# Reshaping a nanobody's grip on PurS

The starting design is a 114-residue nanobody that sits against a helix and a strand of PurS, a subunit of phosphoribosylformylglycinamidine synthase, here from a Dadabacteria bacterium. All the structures and binding effects described are computed, and none has been measured.

Target sequence: MKQFSVKIEVKLKPVVLDPQGKAVLNALSGLGFSGVSDARVGKIVELTMEGASADEVGRKADEMCRKLLSNPVIEDSSVEITEK

Starting nanobody: DVQLQESGGGLVQAGGSLRLSCAASGSILSLNQIGWWRQAPGKEREFVARIHRSGWIVLADSVKGRFTISIDSAENTLALQMNRLKPEDTAVYYCFAEGRGNYWGQGTQVTVSS

Modelled complex:
Amino acid sequence: MKQFSVKIEVKLKPVVLDPQGKAVLNALSGLGFSGVSDARVGKIVELTMEGASADEVGRKADEMCRKLLSNPVIEDSSVEITEK
Amino acid sequence: DVQLQESGGGLVQAGGSLRLSCAASGSILSLNQIGWWRQAPGKEREFVARIHRSGWIVLADSVKGRFTISIDSAENTLALQMNRLKPEDTAVYYCFAEGRGNYWGQGTQVTVSS
């Protein structure tokens, strides 16, 4: 079995309103930062996984995204795999 | 039957950046995977990065955090953004695709001087 680093990014789809992003934008304005026209907030989930291959790990990570780590209705996920 | 053509190679100083492109004759989105391999003089060809049809990206540990691989589906091209280049990155870089068969480009030379 080989060990893999897996980085999963989860972001709201571009057309979905981002209330957390709006809150960040308003807070930055309140602190005196100018020139910020938009803000969006996402998640990074980093896993250490064991598997026989990057393809096997990728399939499992995809399933984790569908079942838990993202809501595919409103979010996009991406998976990046590195063998340790 | 897919033909692959690399471009964007050249000479760059250590710490610099280059962007490689690979143009494909058929739809990249129909391939099982597409990516980059490299071969330095006197060494075996080694894996650099690939994108699987399902969208996940695989990177060699030696380039993690420095190289970014992407597809421009509108241009039907594969890209490799190489940042913080090191002399050890000097190699001929080959575009590779797996579909109905295995397809290789002709390669593009990347030379990183100290």

Residues are numbered sequentially along each chain, without an antibody numbering scheme, and every substitution is in the nanobody.

Most contacts come from the nanobody's CDR2. Its Arg50 forms a salt bridge with Asp55 on the target helix, and its Val58 touches target Ala54. Its Trp56 lies against target Asp55, Gly58, Arg59, Asp62, Val79 and Ile81.

Along the target strand, the nanobody's Ile57 makes backbone hydrogen bonds with Val79 and Ile81, and its Leu59 does so with Ile81. Both rest against target Glu80, while framework residues Asp61 and Lys64 meet target Thr82. This design is the current lead at the outset.

## The face of the helix

The first design, p.Arg50Thr, brings a large predicted loss. Threonine is short and neutral, so it cannot replace arginine's salt bridge to target Asp55, and the variant finds no reliable placement on the target.

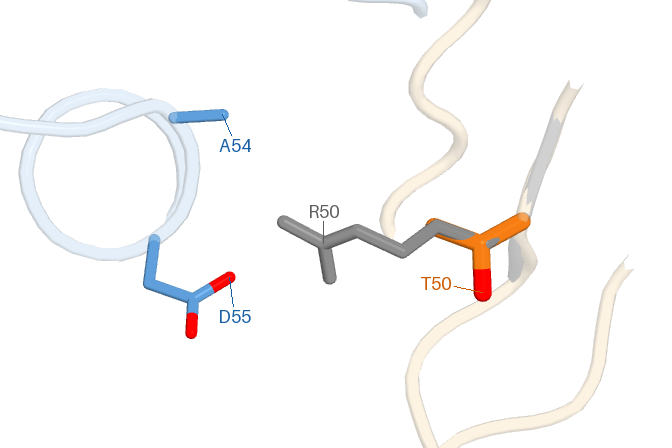
p.Arg50Thr laid onto the earlier pose near target Ala54 and Asp55, with the old side chain gray, the new one orange and target residues blue. In every panel, a dashed line is a polar contact in that particular model; the description keeps to bonds found in a majority of the models.

With p.Trp56Leu, predicted affinity falls sharply. Tryptophan's broad ring system reaches from the target helix to Val79 and Ile81 on the strand, whereas the leucine design has no dependable pose. Being hydrophobic is apparently not enough here.

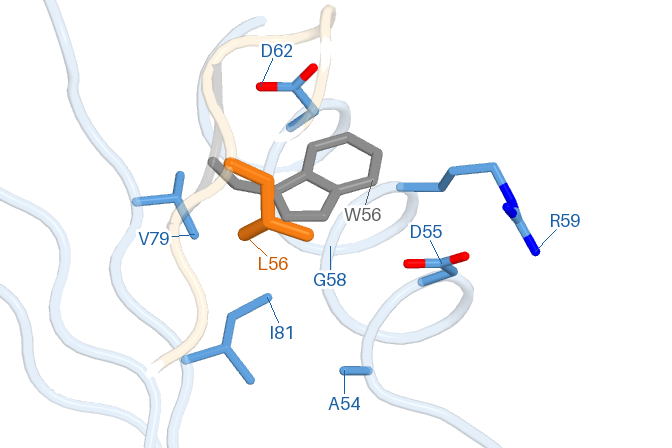
p.Trp56Leu laid onto the earlier pose, with target Asp55, Gly58, Arg59, Val79 and Ile81 among the residues shown.

The p.Ser54Glu design is predicted to bind better and becomes the current lead. Serine only grazed target Asp62, and glutamate puts a like charge near it, which would normally be unfavorable. Meanwhile, the nanobody's Trp56 gains a hydrogen bond to target Asp55. The benefit may therefore be indirect, coming from how the loop settles.

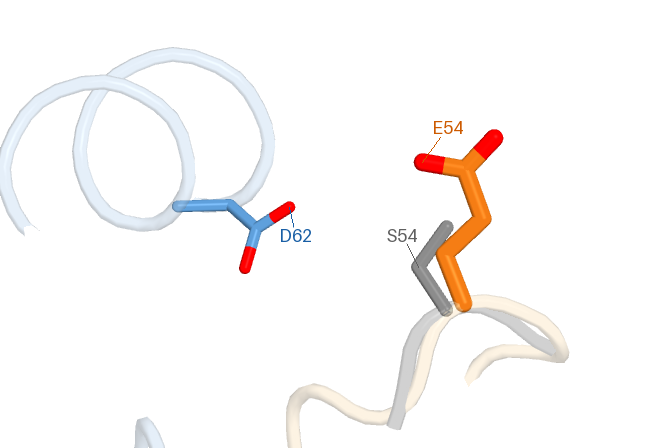
p.Ser54Glu beside target Asp62.

Next comes p.Trp56Tyr, which is predicted to bind far worse than the current lead. Tyrosine keeps the hydrogen bond to target Asp55 and still touches Gly58, Val79 and Ile81, but loses contact with Arg59. Its smaller ring probably covers this surface less fully.

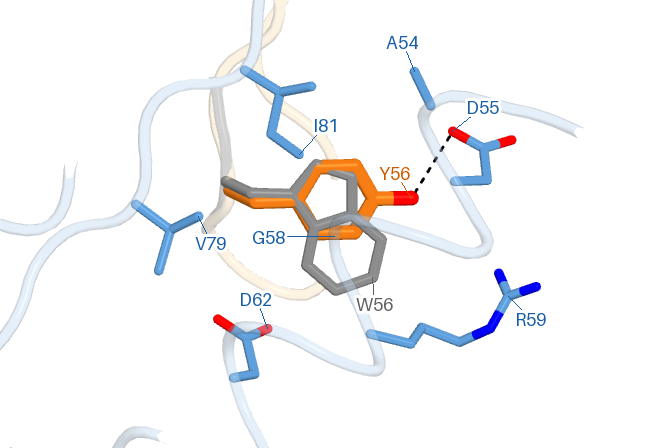
p.Trp56Tyr among target residues including Asp55, Gly58, Arg59, Val79 and Ile81.

A large predicted loss follows p.His52Asp. Histidine makes only glancing contact with target Asp55, and the aspartate design cannot be placed with confidence. A negative charge so near Asp55 may repel it or compete for the nanobody's own Arg50.

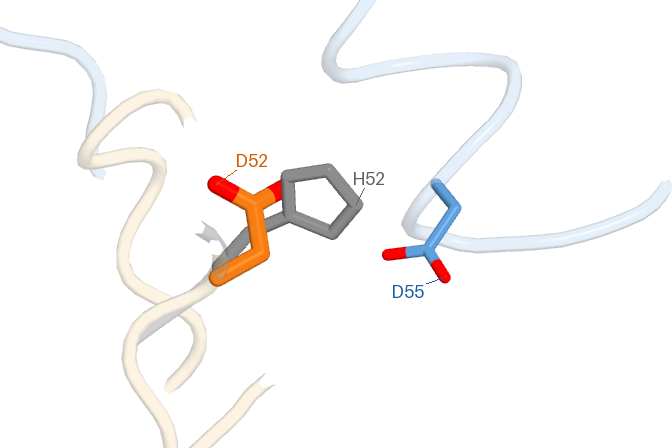
p.His52Asp laid onto the earlier pose beside target Asp55.

## The turn and the strand edge

For p.Gly55Leu, predicted affinity drops steeply. Both glycine and leucine merely brush target Val79, so the direct contact explains little. Elsewhere, the hydrogen bond to target Asp55 shifts from the nanobody's Trp56 to its His52, and its Glu54 no longer sits close to target Asp62. Glycine allows backbone angles that other residues resist, and the loop may rely on that freedom.

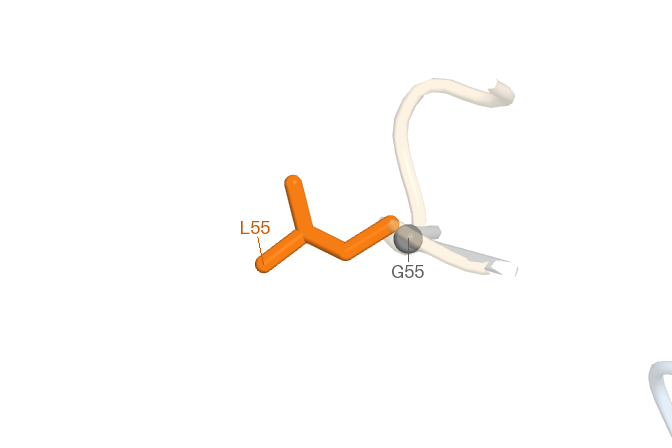
p.Gly55Leu, with no target residue close enough to be drawn.

The p.Leu59Phe design is predicted to bind worse. Phenylalanine keeps leucine's contact with target Glu80 and backbone bond to Ile81, and adds a backbone bond to Glu83. However, the nanobody's Trp56 loses its hydrogen bond to target Asp55, and its Ile57 loses contact with Glu80. The rigid ring may be accommodated at its neighbors' expense.

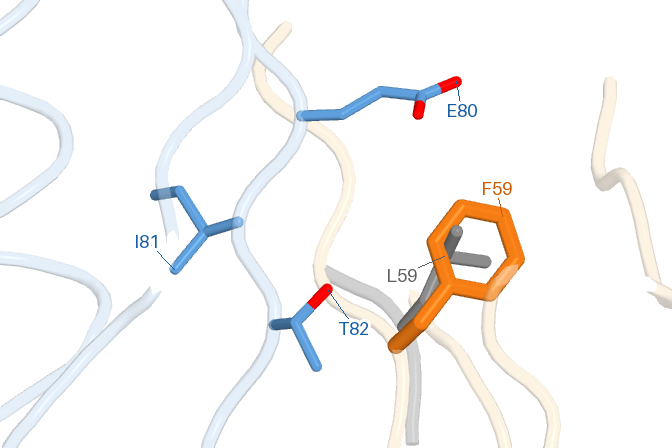
p.Leu59Phe beside target Glu80, Ile81 and Thr82.

Substituting p.Ile57Tyr gives a predicted gain, and this design, which keeps Glu54, takes over as the current lead. The backbone bonds to target Val79 and Ile81 remain, and tyrosine lies against Val79 as well as Glu80. The nanobody's Val58 now also touches target Ile81, while its Glu54 is no longer close to target Asp62. Aromatic residues sit well in strands, and the ring plausibly makes this pairing snugger.

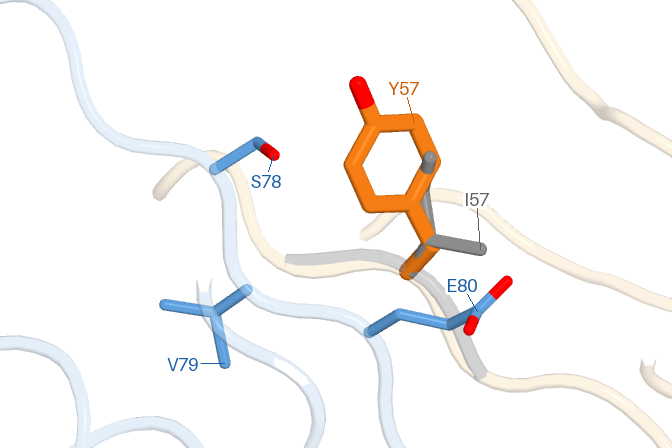
p.Ile57Tyr alongside target Ser78, Val79 and Glu80.

With p.Leu59Ala, the predicted loss is large. Alanine retains the contact with target Glu80 and the backbone bond to Ile81, and adds a backbone hydrogen bond to Thr82. But the nanobody's Trp56 loses both its bond to target Asp55 and its contact with Arg59, and its Glu54 is again near Asp62. A methyl group may be too small to hold the interface in position.

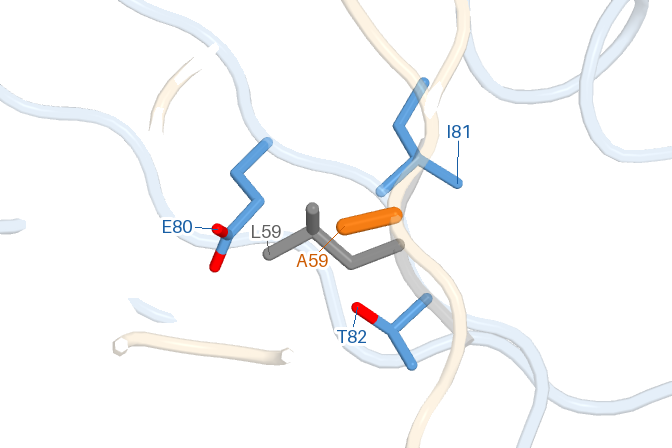
p.Leu59Ala beside target Glu80, Ile81 and Thr82.

## Where helix and strand meet

The p.Val58Trp design is predicted to bind much worse. Valine nestles against target Ala54 and Ile81, while the tryptophan version yields no trustworthy pose. There is probably too little room for so bulky a side chain.

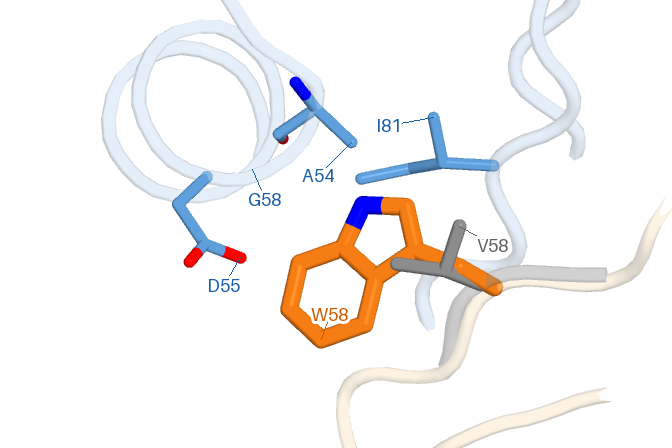
p.Val58Trp laid onto the earlier pose among target Ala54, Asp55, Gly58 and Ile81.

Reversing a charge with p.Arg50Glu causes a large predicted loss. The salt bridge to target Asp55 becomes a close approach of two negative groups, and the nanobody's Trp56 loses its hydrogen bond to that aspartate. Together with the threonine result, this suggests that position 50 needs a positive charge with enough reach.

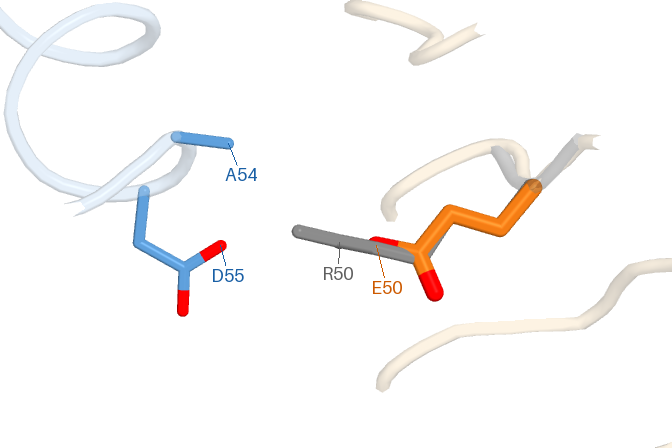
p.Arg50Glu near target Ala54 and Asp55.

Predicted affinity falls a long way with p.Trp56Ser. Tryptophan bonds to target Asp55 and spans helix and strand, while the serine design has no convincing placement. A small hydroxyl side chain presumably leaves most of that surface uncovered.

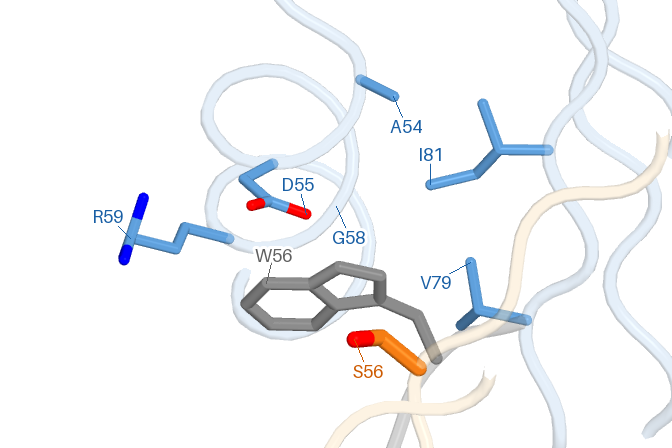
p.Trp56Ser laid onto the earlier pose among target Ala54, Asp55, Gly58, Arg59, Val79 and Ile81.

## Along the strand and helix flanks

The p.Leu59His design shows a large predicted loss. Histidine preserves leucine's contacts with target Glu80 and Ile81 and even adds a hydrogen bond to Glu80, so the contacts do not explain the result. One possibility is that taking a polar ring out of water costs more than the bond repays.

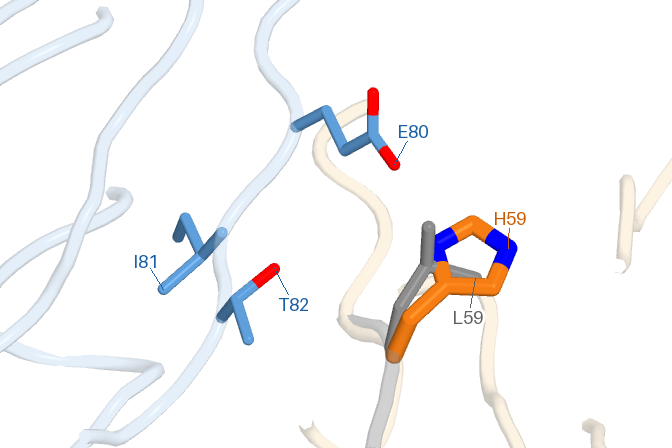
p.Leu59His beside target Glu80, Ile81 and Thr82.

With p.Trp56His, the nanobody is predicted to bind far worse. Histidine, like tryptophan, has a ring NH that could bond to target Asp55, yet the pose becomes uncertain. As with leucine, tyrosine and serine, the likely shortfall is the area the side chain can cover.

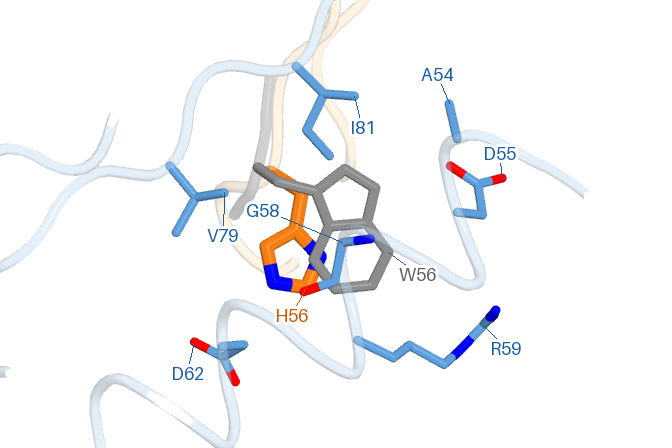
p.Trp56His laid onto the earlier pose, with target Asp55, Gly58, Arg59, Val79 and Ile81 among the residues shown.

Making p.Glu54Gln leaves predicted affinity about the same, and glutamate stays. In the current lead, Glu54 forms a salt bridge with target Arg59. Glutamine only skims target Arg59 and Asp62, while the nanobody's Trp56 gains contact with Asp62. The salt bridge thus seems dispensable, and the advantage over serine may owe more to length than to charge.

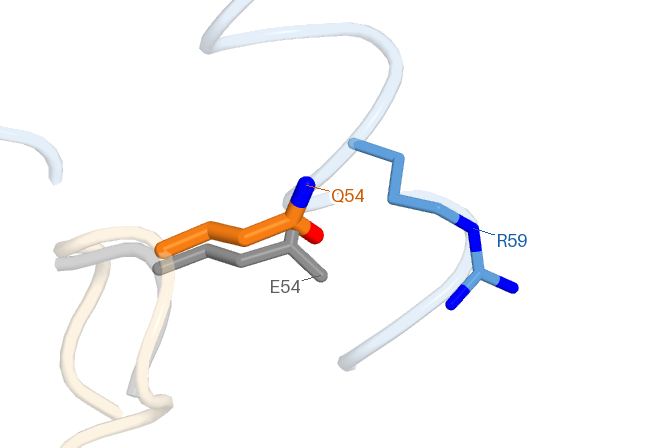
p.Glu54Gln near target Arg59.

The p.Leu59Met design is also essentially unchanged in predicted binding, so leucine is kept. Methionine has the same contact with target Glu80 and backbone bond to Ile81, and the nanobody's Trp56 picks up contact with target Asp62. A flexible, nonpolar side chain of similar size appears to do leucine's job.

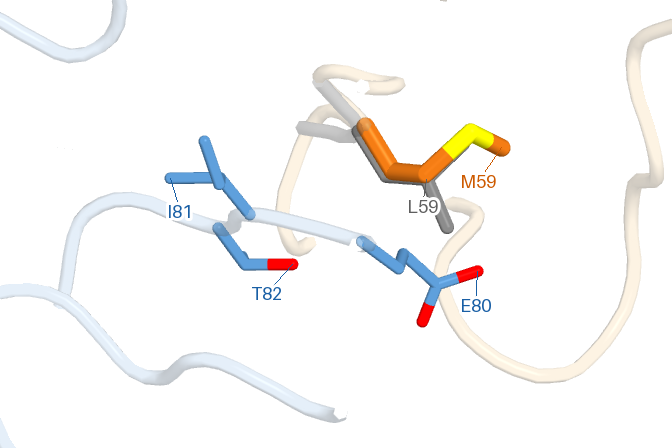
p.Leu59Met beside target Glu80, Ile81 and Thr82.

## The whole interface

The best design overall is p.Ser54Glu/p.Ile57Tyr. It is predicted to bind far better than the starting nanobody, with moderate confidence in the modelled interface.

Final nanobody: DVQLQESGGGLVQAGGSLRLSCAASGSILSLNQIGWWRQAPGKEREFVARIHREGWYVLADSVKGRFTISIDSAENTLALQMNRLKPEDTAVYYCFAEGRGNYWGQGTQVTVSS

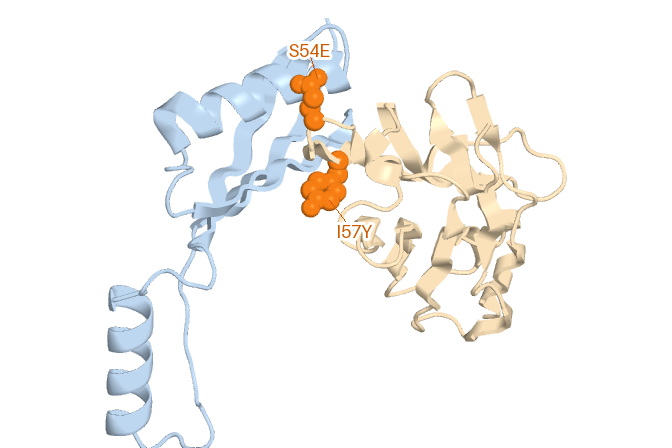
The final complex, with the target pale blue, the nanobody pale orange and the side chains of p.Ser54Glu/p.Ile57Tyr as orange spheres.

Against the PurS helix, the predictions favor arginine at nanobody position 50 to pair with target Asp55, and tryptophan at 56 to bond with that aspartate and reach across to the strand. At nanobody position 54, glutamate and glutamine serve about equally well. Histidine at 52 and glycine at 55 are worth keeping, although each was compared with only one alternative.

Along the strand, the predictions favor backbone pairing with target Val79 and Ile81, supported by tyrosine at nanobody position 57, a compact valine at 58, and leucine or methionine at 59. The framework contacts with target Thr82 persist but were never varied.

They disfavor acidic nanobody residues near target Asp55, smaller replacements for Trp56, bulk at position 58, and a ring or a tiny side chain at 59. An extra hydrogen bond to the strand does not by itself raise predicted affinity, especially when the hold on the helix suffers.